A phenylalanine of the target, next to a proline in one of its helices, is the landmark of this site, with a tyrosine, a methionine and a short glycine-rich loop nearby. The target is a YbaB/EbfC family nucleoid-associated protein from Actinomycetota.

Its sequence is: MDGDLDRRLAAMVQQAQVQAQQIQDVQREIGVSTVTGRAGNGMVNVTVRGTGQITDISIDPDAVRYYDAGTLGAVVLEAVNDGVRRAVTLARDRYAEVMPDTRPFDQVLAQLDDGTQRGRPTDDTGTDYGSW

The starting design, a 72-residue minibinder with two helices, is: MSKEEILDKLEELLEGSKRLFEAIIEVVEKFKRRAKGSSIFAIVAYRIVIDKLKDFSKKKKKIIERVQEHLQ

Structure prediction before any mutation:
Amino acid sequence: MDGDLDRRLAAMVQQAQVQAQQIQDVQREIGVSTVTGRAGNGMVNVTVRGTGQITDISIDPDAVRYYDAGTLGAVVLEAVNDGVRRAVTLARDRYAEVMPDTRPFDQVLAQLDDGTQRGRPTDDTGTDYGSW
Amino acid sequence: MSKEEILDKLEELLEGSKRLFEAIIEVVEKFKRRAKGSSIFAIVAYRIVIDKLKDFSKKKKKIIERVQEHLQ
């Protein structure tokens, strides 16, 4: 009589169904979530969907008066990077509730942090805008 | 399909796949070399992670459906 095996199968099927629903719920929540990346003391705001799409860049008119063009470009990049970091962190934290392995998200975060440390304005803010 | 084989598939499904995560990490490392210092790389790598996880979720749903049919 395999009643014990049948009970184990039914329990594992139910557990698998719950896990699959939890993963789908996380995917849905991330798909409709947004985060805001900020820089320039809050004068530059970048809206990023949980899936990573940038949907808006808002620049306070005071930022245009306060920063020169090259510096403003660097501040906008900083806000973009902050927004992307927040989106990836949101997804990592939500997936961690239903999956044990967050390494893929951690790799993206590590790459993002490494890239932003190298993006110093001196190298990228050259005076070549006039040669376009 | 035997009940033992069904149990093995369900255990694999519930544990997740090491091979999936290692494959995703390899892709991210590959992009790391080409897009050093670029926010665009981070966005692309992130989209790949999200897409791979969606594909994995689809595979899980298929396995559950097949198991439910065998348990009829």
């Amino acid at each position: 009589m395999d009643g014990d095996l049948d009970r184990r199968l039914a329990a594992m099927v139910q557990q698998a169904q719950v896990q699959a629903q939890q993963i789908q719920d996380v995917q849905r929540e991330i798909g409709v979530s947004t985060v805001t990346g900020r820089a320039g003391n809050g004068m530059v705001n970048v809206t990023v969907r949980g899936t990573g799409q940038i949907t808006d860049i808002s620049i306070d008119p005071d930022a245009v008066r306060y920063y020169d063009a090259g510096t403003l470009g660097a501040v906008v990049l900083e806000a973009v990077n902050d927004g992307v970091r927040r989106a990836v962190t949101l997804a990592r934290d939500r997936y961690a509730e239903v999956m044990p392995d967050t390494r893929p998200f951690d790799q993206v975060l590590a790459q993002l942090d490494d890239g932003t440390q190298r993006g110093r304005p001196t190298d990228d803010t050259g005076t070549d805008y006039g040669s376009w | 399909m035997s009940k033992e084989e069904i149990l093995d598939k369900l255990e694999e499904l519930l544990e997740g796949s090491k091979r999936l995560f290692e494959a995703i990490i390899e892709v991210v490392e590959k992009f790391k070399r080409r897009a050093k210092g670029s926010s665009i790389f981070a966005i692309v790598a992130y989209r790949i992670v999200i897409d791979k996880l969606k594909d994995f979720s689809k595979k899980k749903k298929k396995i559950i459906e097949r198991v439910q049919e065998h348990l009829q």

All structures here are computed, and every verdict on binding is a prediction drawn from the modelled interface, not a measurement. Each candidate is made from the running best, initially the starting design, and compared with it. Edited residues always belong to the binder.

Carrying valine in place of Leu10 and tyrosine in place of Leu53, the binder is predicted to attach about as firmly as before. Val10, in the first helix, adds the target's Leu9 to its contact with Met12. Tyr53, in the second, meets the same target residues as the leucine: Tyr95, Met99 and Phe105. Neither edit is kept.

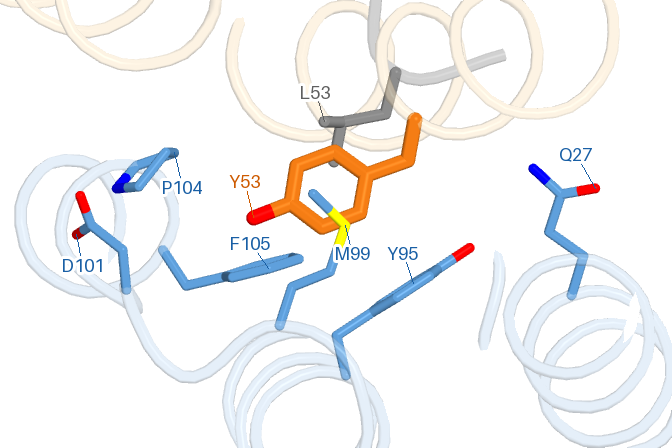
Tyrosine (orange) in place of Leu53 (gray), with target residues in blue, including Tyr95, Met99 and Phe105. The close-ups each come from a single predicted structure, whose polar contacts are dashed; the text counts only contacts that most of the models share.

When glutamine is put in place of Leu10 and alanine in place of Val49, predicted binding weakens sharply. The original side chains rest on the target's Met12 and on its Pro104 and Phe105, respectively, whereas the variant cannot be placed reliably. Lost hydrophobic surface at either position could be responsible.

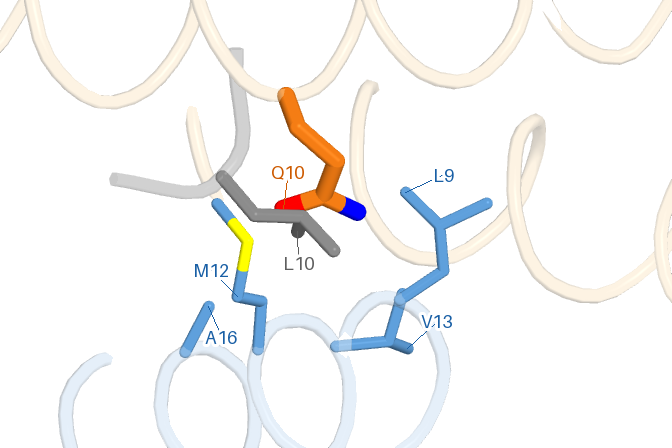
Glutamine in place of Leu10, near the target's Leu9, Met12 and Val13.

In the variant with tyrosine in place of Phe21 and lysine in place of Arg47, modelled recognition is essentially intact. Tyr21 keeps the target's Met99 and Asp101 and adds Pro104, while Lys47 gives up the arginine's hydrogen bonds to target Thr51. The effects may cancel or both be small, and the running best stands.

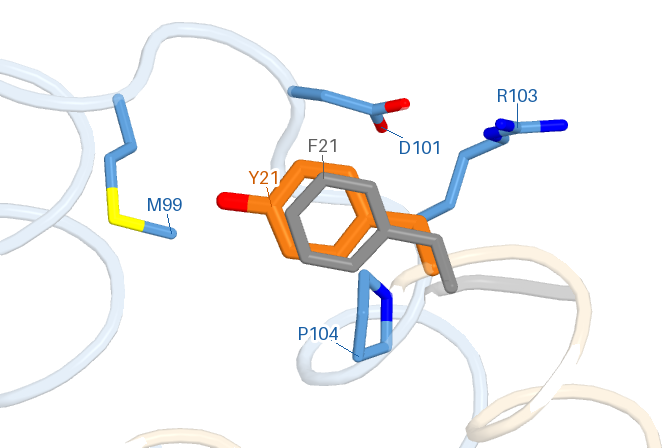
Tyrosine in place of Phe21, beside the target's Met99, Asp101 and Pro104.

Were the binder to take on valine in place of Ile43 and arginine in place of Leu53, the expected result would be a large loss of binding. No dependable pose emerges. Valine shortens a side chain lying on the target's Val84, and arginine brings charge to its largely nonpolar Tyr95, Met99 and Phe105; either could be costly.

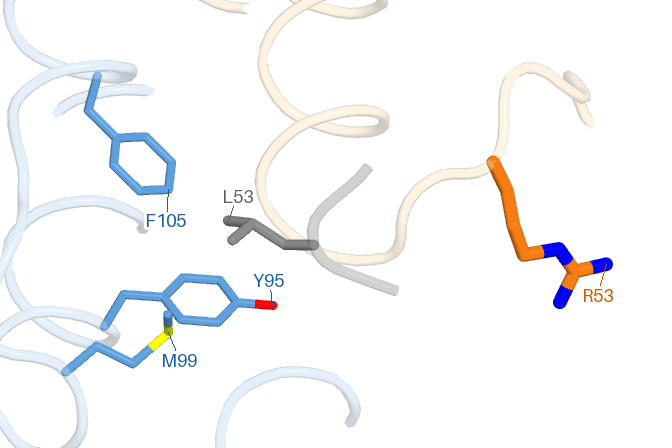
Arginine in place of Leu53, laid onto the earlier pose beside the target's Tyr95, Met99 and Phe105.

Carrying threonine in place of Ile25, serine in place of Val28 and methionine in place of Leu53, the binder is predicted to attach far less firmly. Its position becomes uncertain. Ile25 and Val28 together cover the target's Arg103, Pro104 and Gln107, which smaller polar groups may do poorly, although methionine could also contribute.

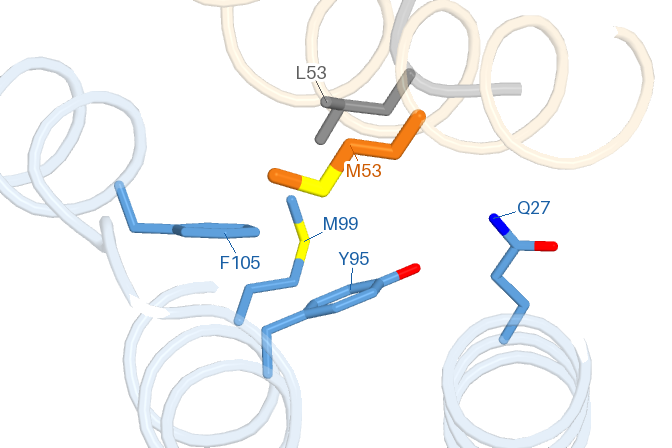
Methionine in place of Leu53, with the target's Gln27, Tyr95, Met99 and Phe105.

When tryptophan stands in place of Leu14, leucine in place of Phe21 and histidine in place of Ala42, binding is expected to weaken. Trp14 leaves the target's Ala16 and finds no stable partner, Leu21 exchanges target Met99 for Pro104, and His42 stays on target Leu112. The added bulk seems to bring no useful packing.

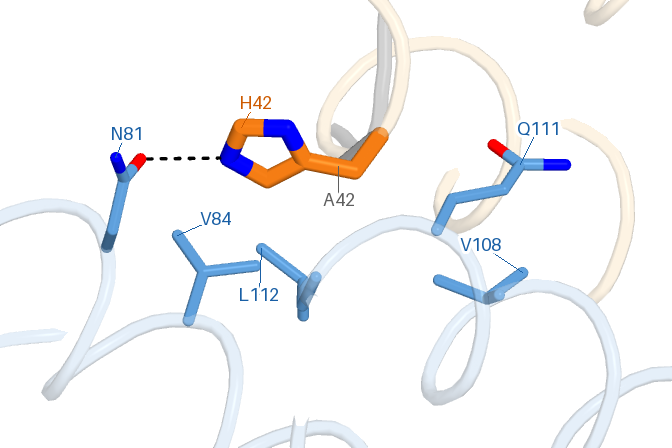
Histidine in place of Ala42, near the target's Val108, Gln111 and Leu112.

In the variant with leucine in place of Val28 and alanine in place of Ser39, predicted recognition is about the same. Leu28 reaches the target's Pro104 as well as Gln107. Ala39 hydrogen-bonds to target Asn81 through its backbone, suggesting that the serine hydroxyl is dispensable. Neither edit is carried forward.

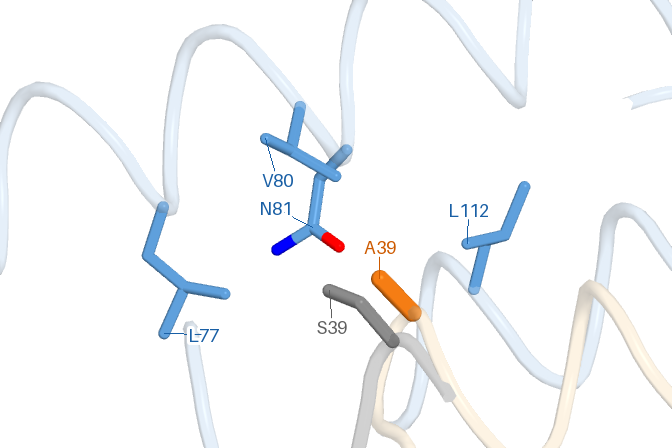
Alanine in place of Ser39, near the target's Leu77, Val80 and Asn81.

Were the binder to take on glutamine in place of Glu11 and leucine in place of Phe21, computed binding would hardly change. Gln11 lets go of the target's Met12, Leu21 again trades Met99 for Pro104, and the binder's Glu22 loses its salt bridge to target Arg103. These contacts appear expendable here, but the running best is unchanged.

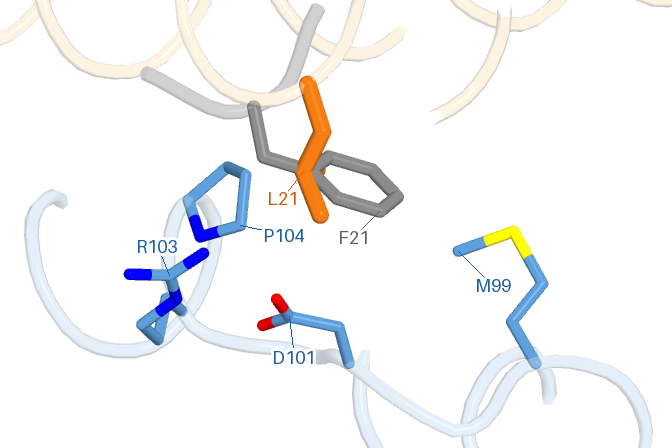
Leucine in place of Phe21, with the target's Met99, Asp101, Arg103 and Pro104.

Carrying glutamate in place of Lys3, leucine in place of Ile6 and glutamate in place of Lys36, the binder is predicted to attach less firmly. Beforehand, Lys3 forms a salt bridge with the target's Asp6, Ile6 touches its Leu9, and the loop residue Lys36 grazes its Gln111. Repulsion from Asp6 is plausible, but there is no trustworthy pose to show it.

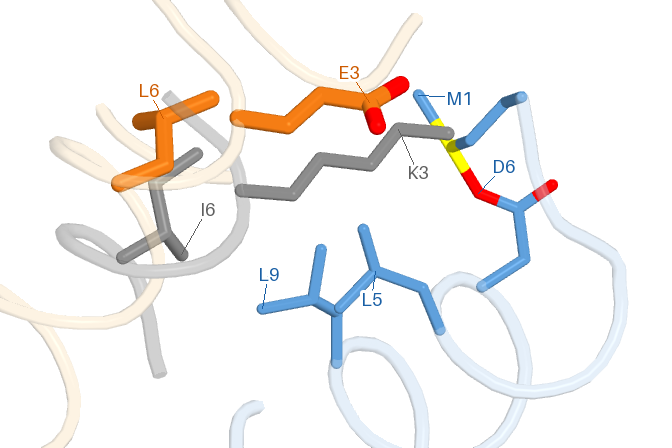
Glutamate in place of Lys3 and leucine in place of Ile6, near the target's Leu5, Asp6 and Leu9.

When leucine is put in place of Val28 and phenylalanine in place of Lys32, modelled binding strengthens. Leu28 adds the target's Pro104, and Phe32 takes over the contact with its Gln111, while some polar contacts elsewhere disappear. Leu28 has already appeared in a neutral pair, which hints at the ring without isolating it. This candidate becomes the running best.

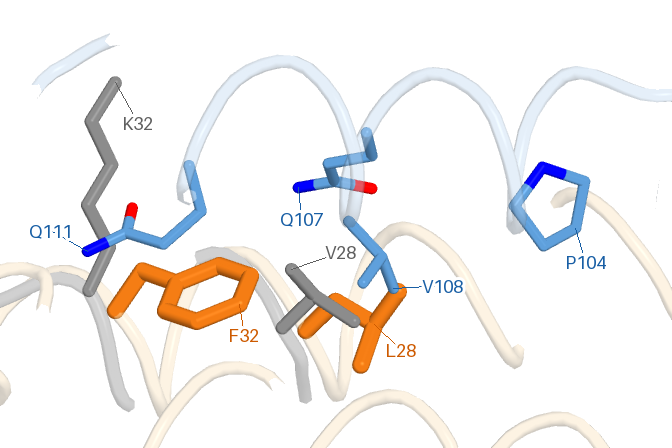
Leucine in place of Val28 and phenylalanine in place of Lys32, with the target's Pro104, Gln107 and Gln111.

In the variant with phenylalanine in place of Ile25 and glutamine in place of Lys60, predicted recognition is better. Phe25 keeps the target's Arg103 and gains packing and a backbone hydrogen bond with Gln107; a flat ring may suit the carbon stems of these long polar side chains. Gln60 preserves the hydrogen bond to target Gln19 and adds Ala20. Both edits are kept.

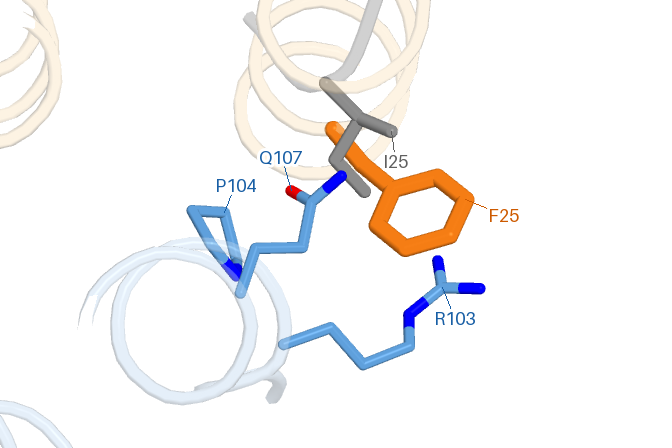
Phenylalanine in place of Ile25, beside the target's Arg103, Pro104 and Gln107.

Were the binder to take on isoleucine in place of Val49 and serine in place of Gln72, no real change in binding would be expected. Ile49 covers the target's Pro104 and Phe105 as valine does, and position 72 makes no lasting contact in either form. Neither edit is adopted.

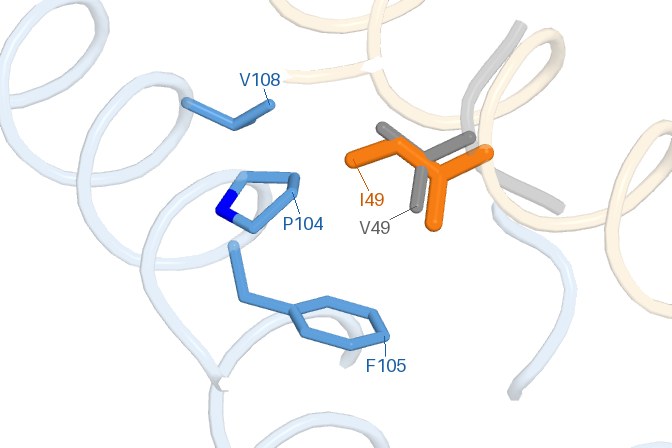
Isoleucine in place of Val49, with the target's Pro104, Phe105 and Val108.

Carrying glutamate in place of Lys3 and phenylalanine in place of Lys18, the binder is predicted to hold less firmly. Phe18 settles on the target's Pro100, which lysine only brushes, but Glu3 replaces the salt bridge to target Asp6 with a pairing of like charges. Both candidates containing Glu3 fare worse, consistent with repulsion.

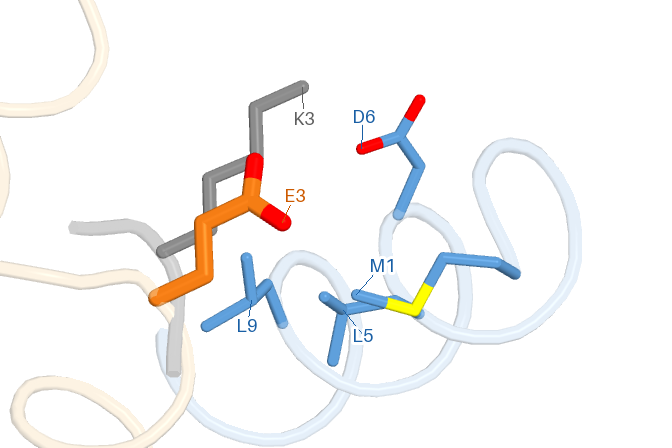
Glutamate in place of Lys3, near the target's Leu5, Asp6 and Leu9.

When histidine stands in place of Phe21 and leucine in place of Gln60, binding is expected to weaken greatly. His21 hydrogen-bonds to the target's Asp101 but leaves Met99 and Phe105, and Leu60 cannot hydrogen-bond to target Gln19. Since leucine and tyrosine appear tolerated at position 21, the cost may lie in histidine's greater polarity, in the missing bond at position 60, or in both.

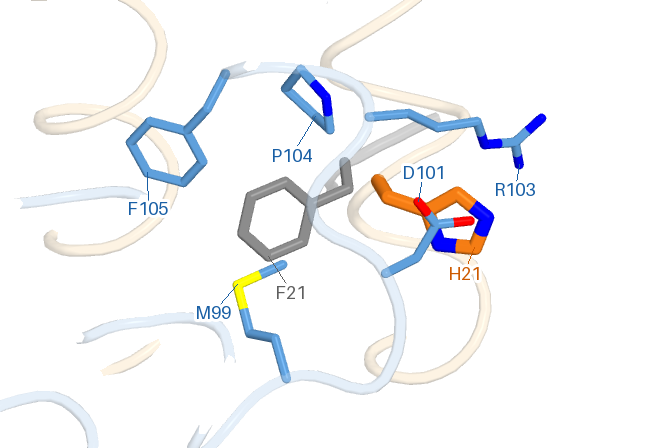
Histidine in place of Phe21, with the target's Met99, Asp101, Pro104 and Phe105.

In the variant with arginine in place of Lys3, valine in place of Leu10 and tyrosine in place of Leu53, computed recognition is better. Arg3 maintains the salt bridge to the target's Asp6, and Val10 shifts from its Met12 and Val13 to Leu9. Tyr53 loses a backbone hydrogen bond to target Gln27 but extends from Tyr95 onto Met99 and Phe105. Val10 and Tyr53 together are neutral in the starting design, so the gain may depend on arginine or on the intervening edits. All three enter the running best.

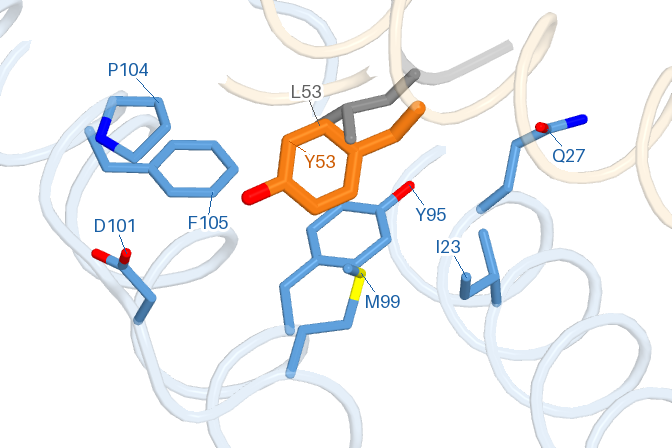
Tyrosine in place of Leu53, among the target's Gln27, Tyr95, Met99 and Phe105.

Were the binder to take on isoleucine in place of Val49, asparagine in place of Ile50 and arginine in place of Lys54, the predicted result would be a loss of binding. Ile49 again keeps its partners, but Asn50 gives up the target's Thr51, and Arg54 only skims the target's Gln27, against which lysine rests. These latter edits are the likelier causes.

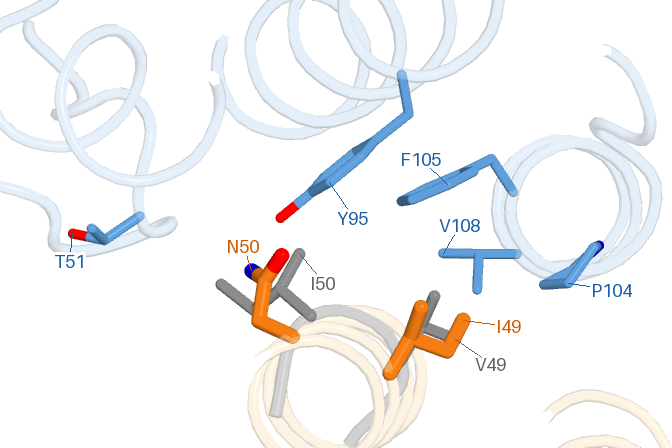
Isoleucine in place of Val49 and asparagine in place of Ile50, near the target's Thr51, Tyr95, Pro104 and Phe105.

Carrying leucine in place of Tyr46 and alanine in place of Val67, the binder is predicted to attach far less firmly. Tyr46 spans the target's Gly50 to Gly52 loop, Val88, Ala91 and Phe105, and hydrogen-bonds to the Gly50 backbone. Leucine retains only Thr51, Val88 and Phe105. Position 67 remains at the fringe of target Val13, so the contacts point to the tyrosine, although an effect of alanine is not excluded.

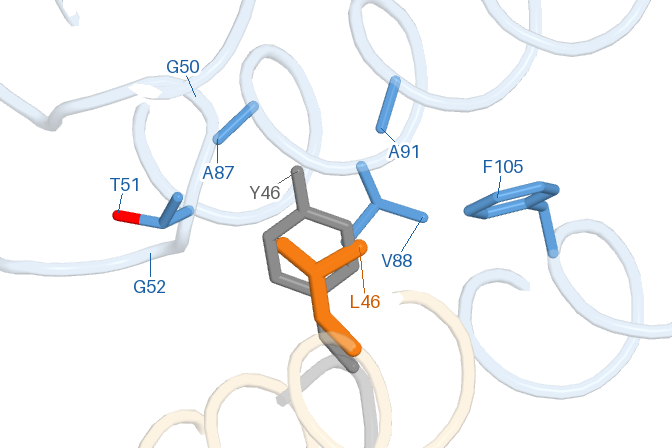
Leucine in place of Tyr46, with the target's Gly50, Thr51, Val88 and Phe105.

When leucine is put in place of both Tyr46 and Lys61, with valine in place of Ile64, modelled binding persists about unchanged. Leu46 again lacks the hydrogen bond but now reaches the target's Ala87. Leu61 loses hydrogen bonds to target Gln21 and Gln24 and lies on Gln17 and Ala20, while Val64 keeps its partners. New packing, including the binder's Ala45 against target Val108, may compensate. The running best stands.

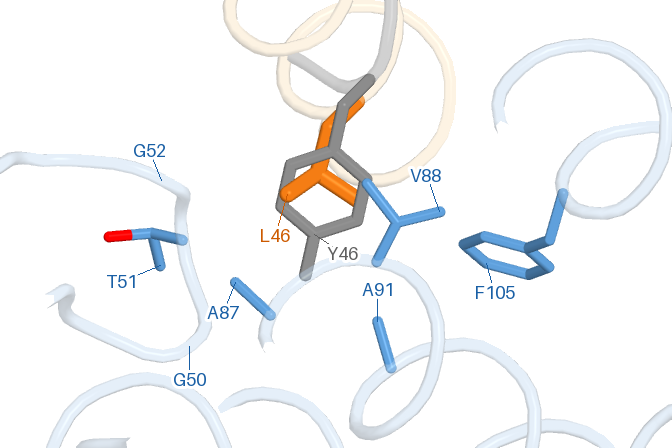
Leucine in place of Tyr46, with the target's Thr51, Ala87, Val88 and Phe105.

In the variant with leucine in place of Tyr46 and tyrosine in place of Phe56, predicted recognition is poorer. Leu46 has the same partners as in the preceding candidate, and Tyr56 keeps the target's Ile23 but loses Met99. The difference may reflect that loss or the absence of the edits at positions 61 and 64.

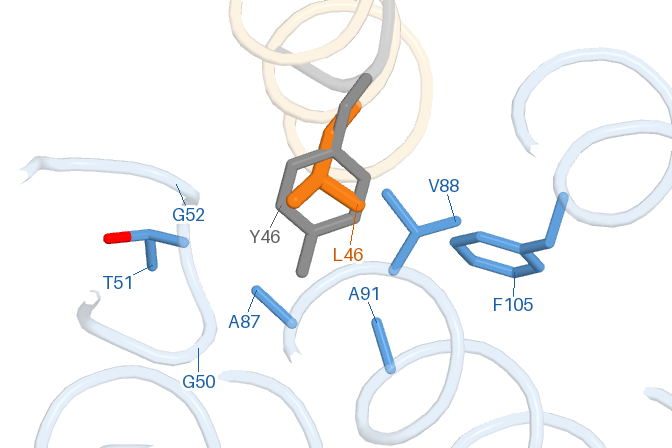
Leucine in place of Tyr46, near the target's Gly50, Gly52, Ala87 and Ala91.

The best design overall carries Arg3, Val10, Phe25, Leu28, Phe32, Tyr53 and Gln60. Its interface is modelled with confidence, and it is predicted to bind far better than the starting design.

Its sequence is: MSREEILDKVEELLEGSKRLFEAIFEVLEKFFRRAKGSSIFAIVAYRIVIDKYKDFSKKQKKIIERVQEHLQ

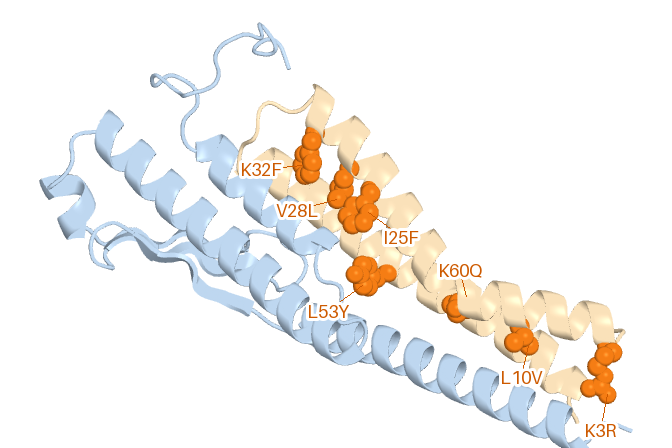
The final complex, with the target in pale blue, the binder in pale orange and the side chains that differ from the start as orange spheres.

The predictions favor broad nonpolar coverage around the target's Tyr95, Met99, Pro104 and Phe105. The binder provides it with tyrosine at position 53, valine or isoleucine at 49, phenylalanine at 56 and a largely hydrophobic side chain at 21. Phenylalanines at 25 and 32, introduced alongside Gln60 and Leu28 respectively, extend this coverage along the target helix bearing Arg103, Gln107 and Gln111. At the target's glycine-rich loop, the binder's Tyr46 and Ile50 are preferred, with leucine at 46 breaking even in only one combination.

Among polar features, the predictions favor a positive charge at binder position 3, opposite the target's Asp6, and probably a side chain able to hydrogen-bond at 60. They argue against glutamate at 3, arginine at 53, histidine at 21, and small or polar replacements at 25, 28, 49 and 50. Because every candidate combines several edits, each preference remains an inference about its position.